Design review of a nanobody against a bacterial toxin

A methionine at the very start of the target chain lies beside a patch of greasy strand residues, with acidic side chains nearby. This is the site under review, on a bacterial toxin whose sequence here may be a single domain. All structures and binding outcomes below come from computation, and none has been measured.

Target sequence: MDIIWDKNKNDLLKLSRNISFEEISEKIVNKEYIDIIENPIREDQLYFIMSINNYIWILLFIIDEKLNIVLKTAFPSRKFNMKYGGRK

Starting nanobody, 126 residues: QVQLVESGGALVQPGGSLRLSCAASGFTSPILTMRWYRQAPGKEREWVAAILLLLDHPTYEDSVKGRFTISRDDARNTVYLQMNSLKPEDTAVYYCAAQDSSTPSFFRDVTGYLHWGQGTQVTVSS

Predicted structure:
């Protein structure tokens, strides 16, 4: 299982949201996520639901034809924080 | 030649348990998900459970959460559905389905792209 991402997107996330795909990939490897769900808009995309700094973040990813986990973006979500907030 | 073979369907009393099996063979591409669907008489086929094999992550339809458990045996290329606390409304033909890496979608809306088994009958009756 390989976890990969676009470097420019990762750099943007570091600057704009103070998170990195490196730290997210470590959480994925350690199974530090609450759930995996389907993206309601793009059916070929999946969400990790995970807690980062006591808030719920959505990590958007796909699985490519070689079975790589391709990380696309990450954002905090008020909607999912209301649903999953307070879980460890 | 892709093949999915279900087994384990039976007649059982309410509150009872069953374990369904689905053996997969003949896949030339990696399997992404293994899934269970069911169809009761006069109803449409509905999704019950799935497992995303790469991440060993199960998902369940709300009415079966806490009662059904999907699991896998990597050595046998087989998935199981452990069904506990069975109710009459669980009566249906249960179908195994598989999505390989050549299909684009996940979850319920992928049904036209799945490989299907022939089904196994589960009857819950007093």
């Amino acid at each position: 299982m390989d976890i990969i991402w676009d470097k420019n997107k990762n750099d943007l996330l570091k600057l704009s949201r103070n998170i990195s795909f490196e730290e997210i990939s470590e959480k994925i490897v350690n199974k530090e996520y609450i759930d995996i769900i389907e993206n309601p808009i793009r059916e070929d995309q999946l969400y990790f639901i995970m807690s980062i700094n006591n808030y719920i973040w959505i990590l958007l990813f796909i699985i490519d034809e070689k079975l790589n986990i391709v990380l696309k973006t990450a954002f905090p979500s008020r909607k999912f924080n209301m649903k999953y907030g307070g879980r460890k | 030649q892709v093949q999915l073979v279900e087994s384990g369907g039976a007649l059982v009393q309410p509150g009872g348990s069953l374990r369904l099996s689905c053996a997969a063979s003949g896949f030339t591409s990696p399997i992404l998900t293994m899934r269970w669907y069911r169809q009761a008489p006069g109803k449409e086929r509905e999704w019950v459970a799935a497992i995303l094999l790469l991440l060993d992550h199960p998902t369940y339809e709300d009415s079966v959460k806490g009662r059904f458990t999907i699991s896998r045996d990597d050595a046998r290329n087989t998935v199981y559905l452990q069904m506990n606390s069975l109710k009459p409304e669980d009566t249906a033909v249960y179908y195994c389905a598989a999505q390989d890496s050549s299909t684009p979608s996940f979850f319920r809306d992928v049904t036209g792209y799945l490989h299907w088994g022939q089904g196994t009958q589960v009857t819950v009756s007093s």

In the starting model, the binder's CDR1 rests Pro30 and Leu32 on target Leu67. In CDR2, Leu52, Leu54 and Leu55 cover the nonpolar patch, and His57 hydrogen bonds to target Asp35. In CDR3, Phe106 and Phe107 meet target Leu46, while Asp109 sits near the like charge of target Glu43. Each mutant carries one mutation in the binder and is compared with the incumbent, the best design up to that point.

The model suggests that aspartate in place of Leu55 leaves affinity far lower than before. The leucine nestles among target Ile36, Phe48, Phe61 and Ile69, whereas the mutant cannot be placed reliably. Burying a carboxylate among those hydrocarbons would likely strip its water and offer nothing in return. The starting design remains the incumbent.

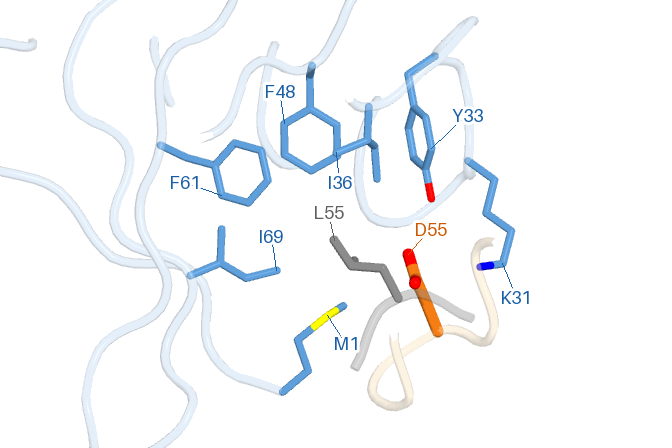
Aspartate (orange) in place of Leu55 (gray), overlaid on the earlier pose, with target residues including Ile36, Phe48, Phe61 and Ile69 in blue. Here and below, any dashes link polar atoms that lie close in one sampled model; some don't hold up in repeat predictions, and the text doesn't count them.

The binder bearing phenylalanine in place of Leu52 is predicted to underperform the incumbent. This CDR2 leucine leans on target Ile63, and with the ring no dependable complex emerges. Both side chains are hydrophobic, so size or shape is the likelier problem, and leucine stays.

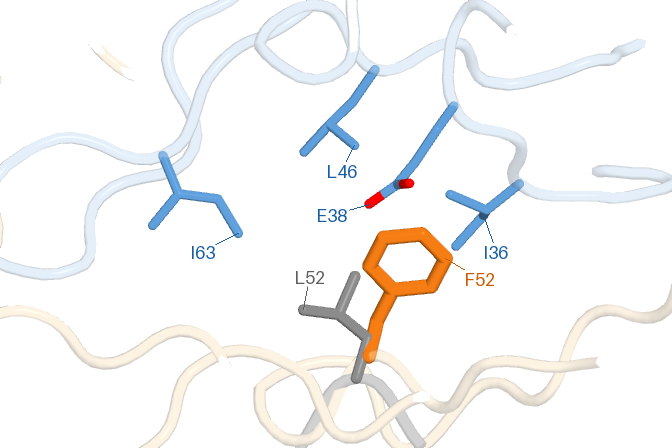
Phenylalanine in place of Leu52, with target Ile36, Glu38, Leu46 and Ile63.

Tyrosine in place of Phe106 is computed to bind more tightly than the incumbent. The phenylalanine touches target Leu46; the tyrosine lies against target Glu38 and Asp44, and the backbone of binder Phe107 gains a hydrogen bond to Glu38. A ring with a polar tip seems to suit this acidic border. Tyr106 is carried forward.

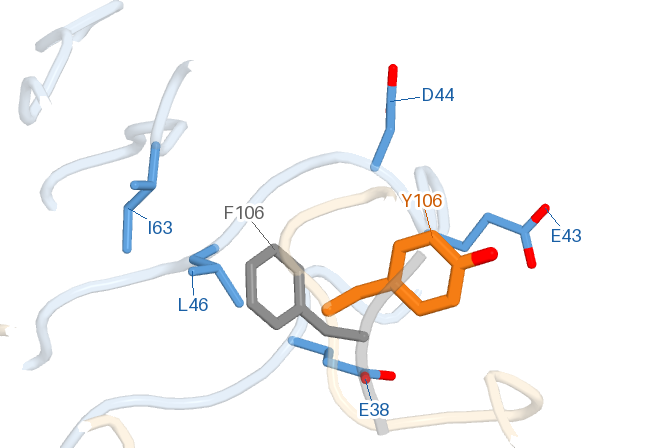
Tyrosine in place of Phe106, with target Glu38, Glu43, Asp44, Leu46 and Ile63.

For predicted binding, leucine in place of His57 is very harmful. The histidine lies against target Asp35 and Ile36, hydrogen bonding to the former and to the backbone of the latter. Leucine's side chain can form neither bond, which may be why the mutant has no convincing pose. His57 is retained.

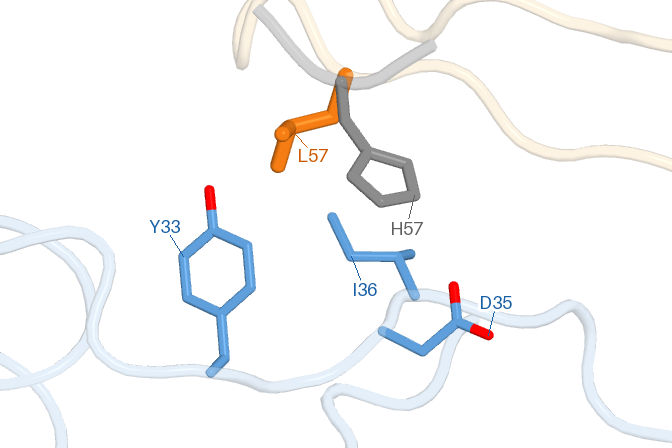
Leucine in place of His57, with target Tyr33, Asp35 and Ile36.

With histidine in place of Tyr106, the binder is expected to bind worse. The smaller ring trades target Glu38 and Asp44 for contact and a hydrogen bond with Glu43. Meanwhile, binder Phe107 and Arg108 lose their backbone hydrogen bonds to target Glu38, and Arg108 loses its salt bridge there. The new bond apparently cannot repay those losses, so tyrosine stays.

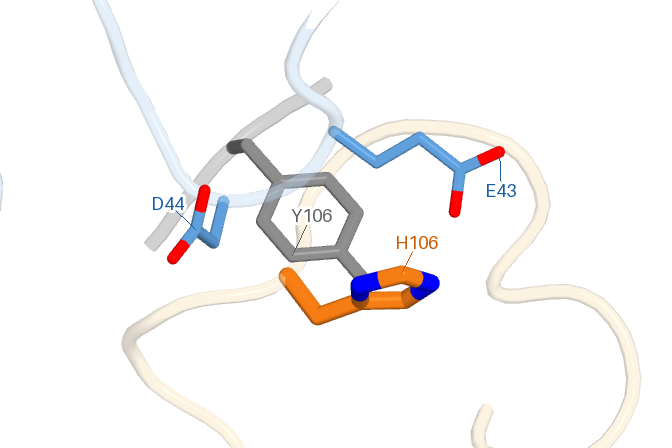
Histidine in place of Tyr106, the old binder overlaid on the new pose, with target Glu43 and Asp44.

Modelling suggests that tyrosine in place of Arg108 lowers affinity. This CDR3 arginine holds target Glu38 through packing, a salt bridge and a backbone hydrogen bond, and also bonds to the backbone of target Asn39. Tyrosine only grazes target Arg42 and Asp44, and binder Phe107 leaves Glu38 too. Binder Arg35 picks up a salt bridge to Glu38 and binder Val110 reaches target Glu43, but the incumbent stands.

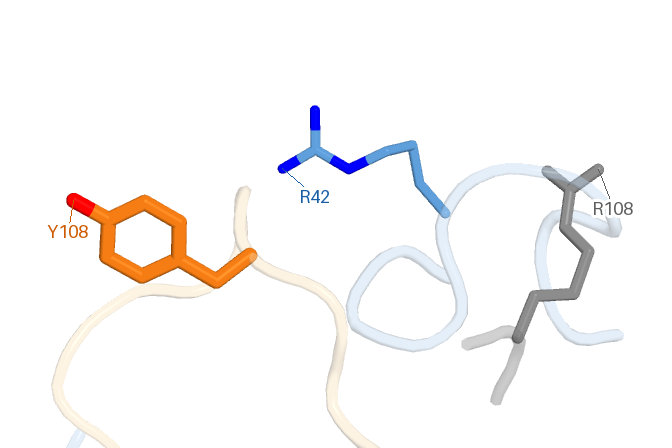
Tyrosine in place of Arg108, the old binder overlaid on the new pose, with target Arg42.

The mutant with isoleucine in place of Phe107 falls behind the incumbent in the predictions. Phenylalanine contacts target Glu38 and bonds to it through the backbone, while isoleucine merely brushes the target from Ile41 to Asp44. Binder Arg108 also loses its salt bridge and backbone bond to Glu38. New contacts from binder Arg35, Leu52 and Tyr106, to target Glu38, Ile36 and Arg42 respectively, seem not to compensate, and the mutation is dropped.

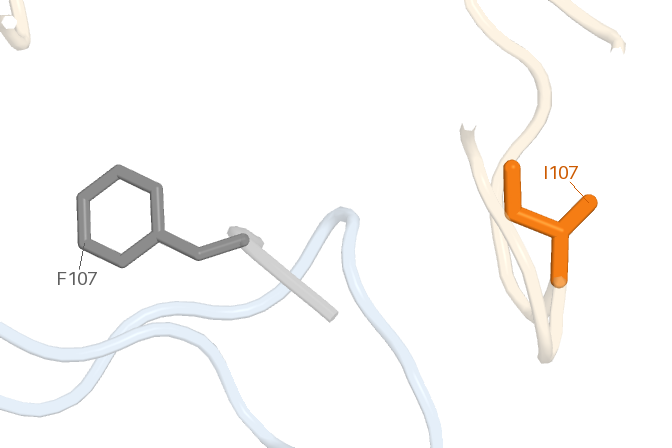
Isoleucine in place of Phe107, the old binder overlaid on the new pose.

Arginine in place of Leu55 is computed to bind far more loosely than the incumbent. Leucine fills the hydrophobic cluster around target Phe48 and Phe61, and in this incumbent its backbone also bonds to target Lys31. The mutant finds no trustworthy pose and is set aside. Taken with the aspartate result, this suggests that the pocket rejects charge of either sign.

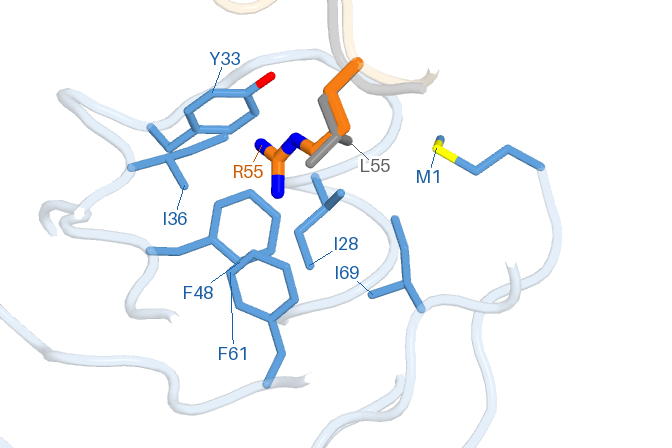
Arginine in place of Leu55, overlaid on the earlier pose, with target residues including Ile28, Ile36, Phe48 and Phe61.

For modelled binding, tryptophan in place of Leu54 is severely damaging. The leucine fits among target Met1, Ile63, Leu67 and Ile69, and with tryptophan the binder's placement becomes uncertain. The surroundings are nonpolar, so the indole is probably just too large. The incumbent is unchanged.

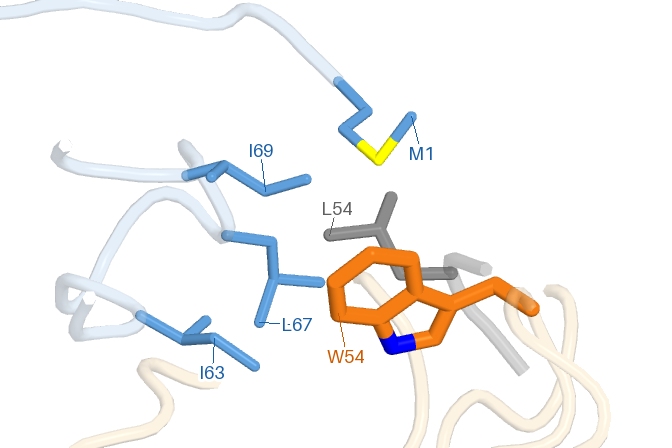
Tryptophan in place of Leu54, with target Met1, Ile63, Leu67 and Ile69.

With tryptophan in place of Leu55, the binder is expected to bind much worse. No reliable arrangement replaces the leucine's contacts with target Ile36, Phe48, Phe61 and Ile69. Hydrophobicity alone appears insufficient in a pocket that may have little spare room, and Leu55 is kept.

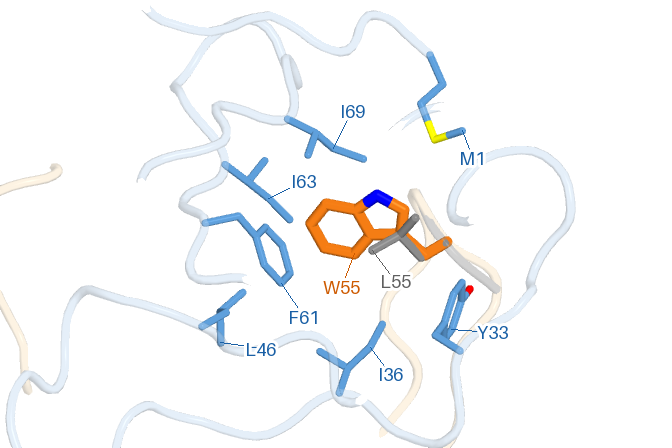
Tryptophan in place of Leu55, overlaid on the earlier pose, with target residues including Ile36, Phe61 and Ile69.

The model suggests that valine in place of Leu54 leaves affinity higher than before. Valine keeps target Met1, Leu67 and Ile69 while giving up Ile63. Over in CDR3, Ser105 gains contact with target Glu43, the Tyr106 backbone bonds to target Glu38, and Arg108 bonds to the backbone of target Pro40. A shorter side chain may let the whole binder settle more comfortably. This mutant becomes the incumbent.

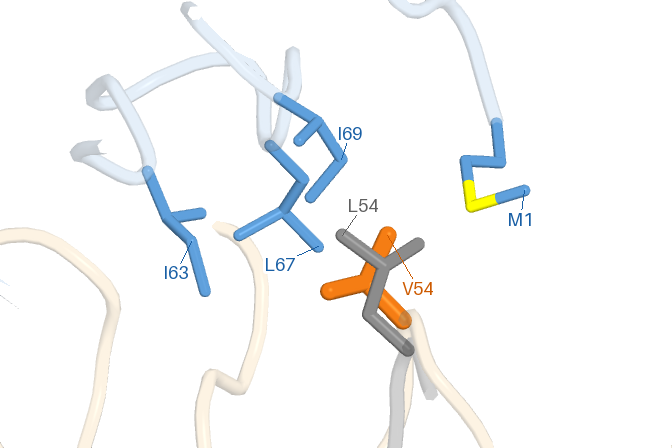
Valine in place of Leu54, with target Met1, Ile63, Leu67 and Ile69.

The binder bearing tryptophan in place of Arg108 is predicted to trail the incumbent. Tryptophan still lies against target Glu38, but lacks the arginine's salt bridge and its hydrogen bonds to the backbone of target Asn39 and Pro40. Binder Ser105 also parts from target Glu43. Packing seems a poor substitute for those polar links, so arginine stays.

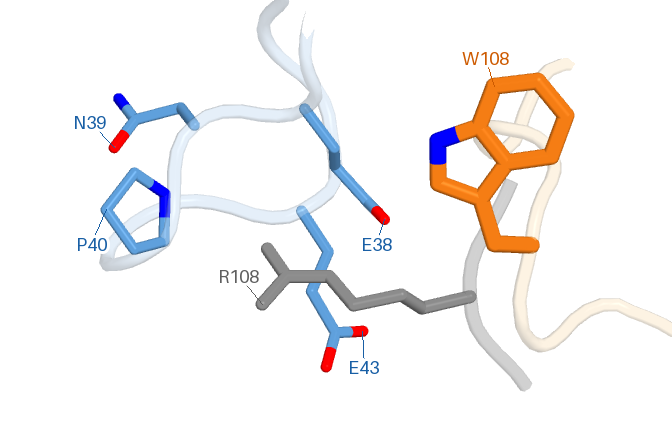
Tryptophan in place of Arg108, with target Glu38, Asn39, Pro40 and Glu43.

Tyrosine in place of Val54 gives far looser computed binding. Valine sits against target Met1, Leu67 and Ile69, while the mutant yields no credible complex. As with tryptophan here, an aromatic ring probably exceeds the available space. Val54 is retained.

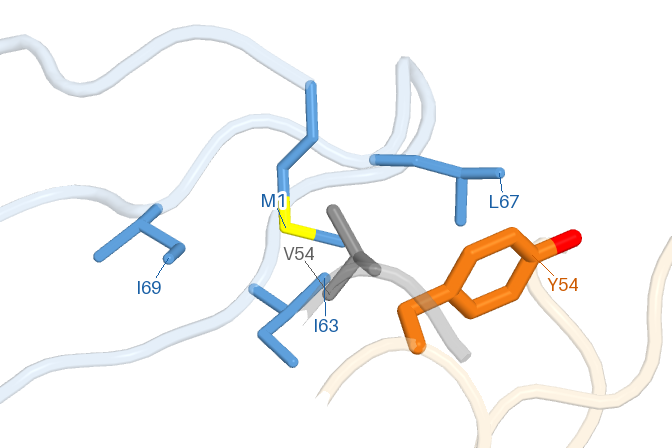
Tyrosine in place of Val54, with target Met1, Ile63, Leu67 and Ile69.

For predicted binding, isoleucine in place of Leu52 is harmful. Firm contact with target Ile63 fades to a glancing one. Binder Tyr106 and Phe107 lose their backbone bonds to target Glu38, and Tyr106 leaves target Gln45. Since the two side chains are isomers, the position of the branch seems to matter, and leucine is kept.

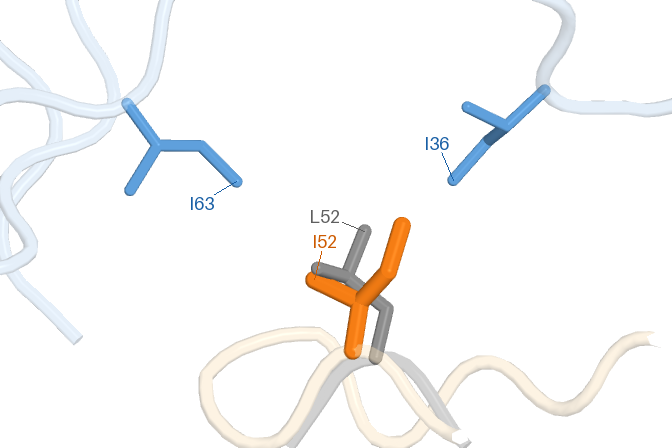
Isoleucine in place of Leu52, with target Ile36 and Ile63.

With isoleucine in place of Arg108, the binder is expected to hold the target less well. Arginine engages target Glu38, Asn39 and Pro40, but isoleucine makes no lasting contact. Like tyrosine and tryptophan, it lacks the flexible reach and positive charge that this position appears to reward. The incumbent stands.

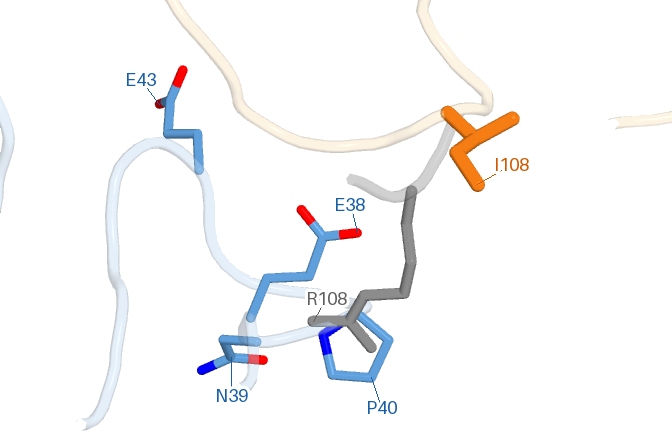
Isoleucine in place of Arg108, with target Glu38, Asn39, Pro40 and Glu43.

Modelling suggests that asparagine in place of Tyr106 reduces affinity. In this incumbent the tyrosine spans target Glu38, Asp44, Gln45, Leu46 and Ile63, and hydrogen bonds to the Ile63 backbone. Asparagine only skims target Glu43, while binder Ser105 loses that residue and binder Arg108 loses its packing and salt bridge with Glu38. Polarity without a large ring seems inadequate, so Tyr106 stays.

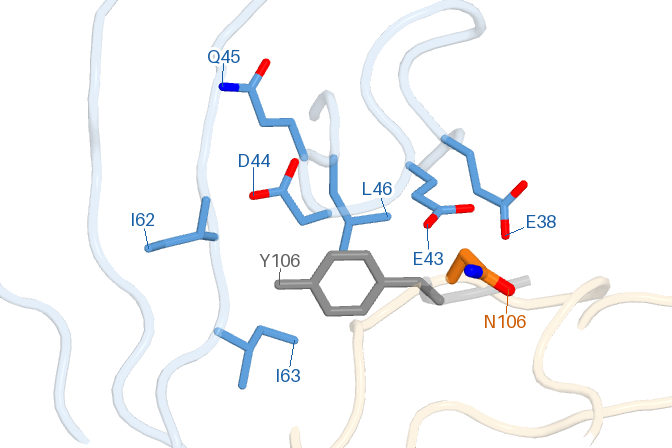
Asparagine in place of Tyr106, with target residues including Glu38, Asp44, Gln45, Leu46 and Ile63.

The binder bearing serine in place of Phe107 is predicted to outperform the incumbent. Phenylalanine rests on target Glu38 and Leu46 and bonds to Glu38 through its backbone, whereas serine makes only faint contact with target Glu43. Binder Leu55 loses its backbone bond to target Lys31, and binder Tyr106 loses its backbone bond to Glu38 and its contact with target Gln45. The contacts do not explain the gain. Ser107 is carried forward.

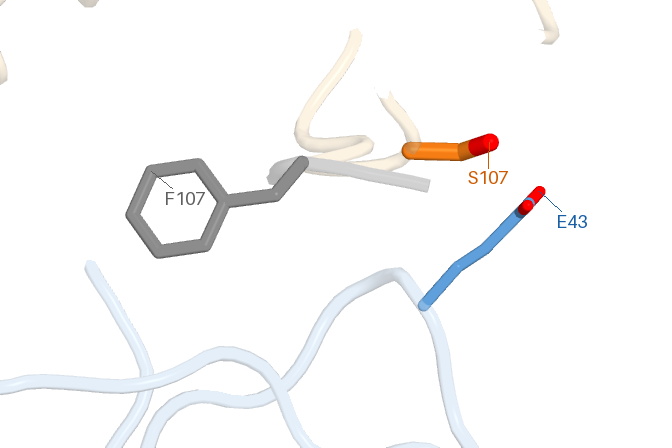
Serine in place of Phe107, the old binder overlaid on the new pose, with target Glu43.

Aspartate in place of Leu32 is computed to bind far more weakly than the incumbent. This CDR1 leucine now rests on target Ile63, and the mutant has no well-defined pose. A negative charge is probably unwelcome against a nonpolar side chain in an already acidic site. Leu32 is retained.

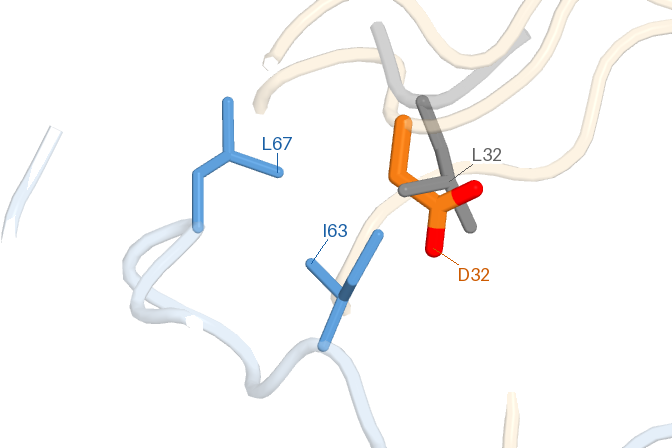
Aspartate in place of Leu32, with target Ile63 and Leu67.

The best design of the series combines valine in place of Leu54, tyrosine in place of Phe106 and serine in place of Phe107. Its predicted binding is far better than that of the starting nanobody, and its interface is modelled with confidence.

Final sequence: QVQLVESGGALVQPGGSLRLSCAASGFTSPILTMRWYRQAPGKEREWVAAILLVLDHPTYEDSVKGRFTISRDDARNTVYLQMNSLKPEDTAVYYCAAQDSSTPSYSRDVTGYLHWGQGTQVTVSS

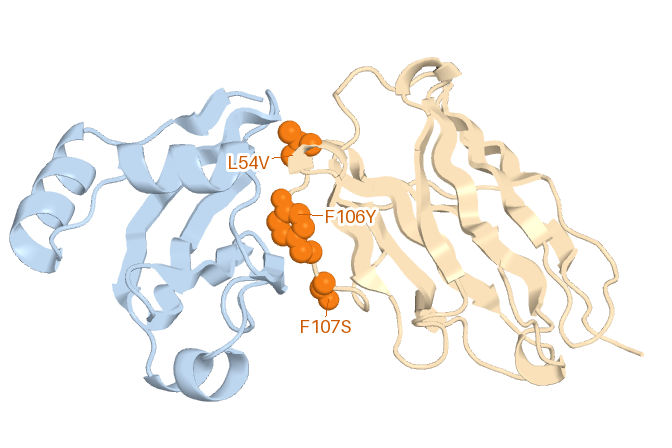
The final complex, with the target pale blue, the binder pale orange, and binder Val54, Tyr106 and Ser107 as orange spheres.

The predictions favor a core of closely fitted aliphatic side chains. In the final model, binder Leu55 sits among target Ile36, Phe48, Phe61 and Ile69, and binder Val54 meets target Met1 and Ile63. Binder Leu32 and Leu52 also converge on Ile63, while binder Pro30, never varied, rests on target Leu67. Charge at 55, aspartate at 32 and large aromatics at 54 or 55 carry heavy predicted penalties, and position 52 prefers leucine to both isoleucine and phenylalanine. Beside this core, binder His57 supplies hydrogen bonds to target Asp35 and the Ile36 backbone, and is strongly favored over nonpolar leucine.

Along the acidic border, the predictions favor a more polar CDR3. Tyrosine at 106, which finally contacts target Glu38, Asp44 and Leu46 and pairs backbones with Glu43, ranks above phenylalanine, histidine and asparagine. Arginine at 108 ranks above every uncharged replacement tried, plausibly through its salt bridge to target Glu38, although those comparisons precede Ser107 and the bridge is not among the final model's contacts. At 107, serine ranks above phenylalanine and isoleucine below it, so hydrophobic bulk is best avoided there.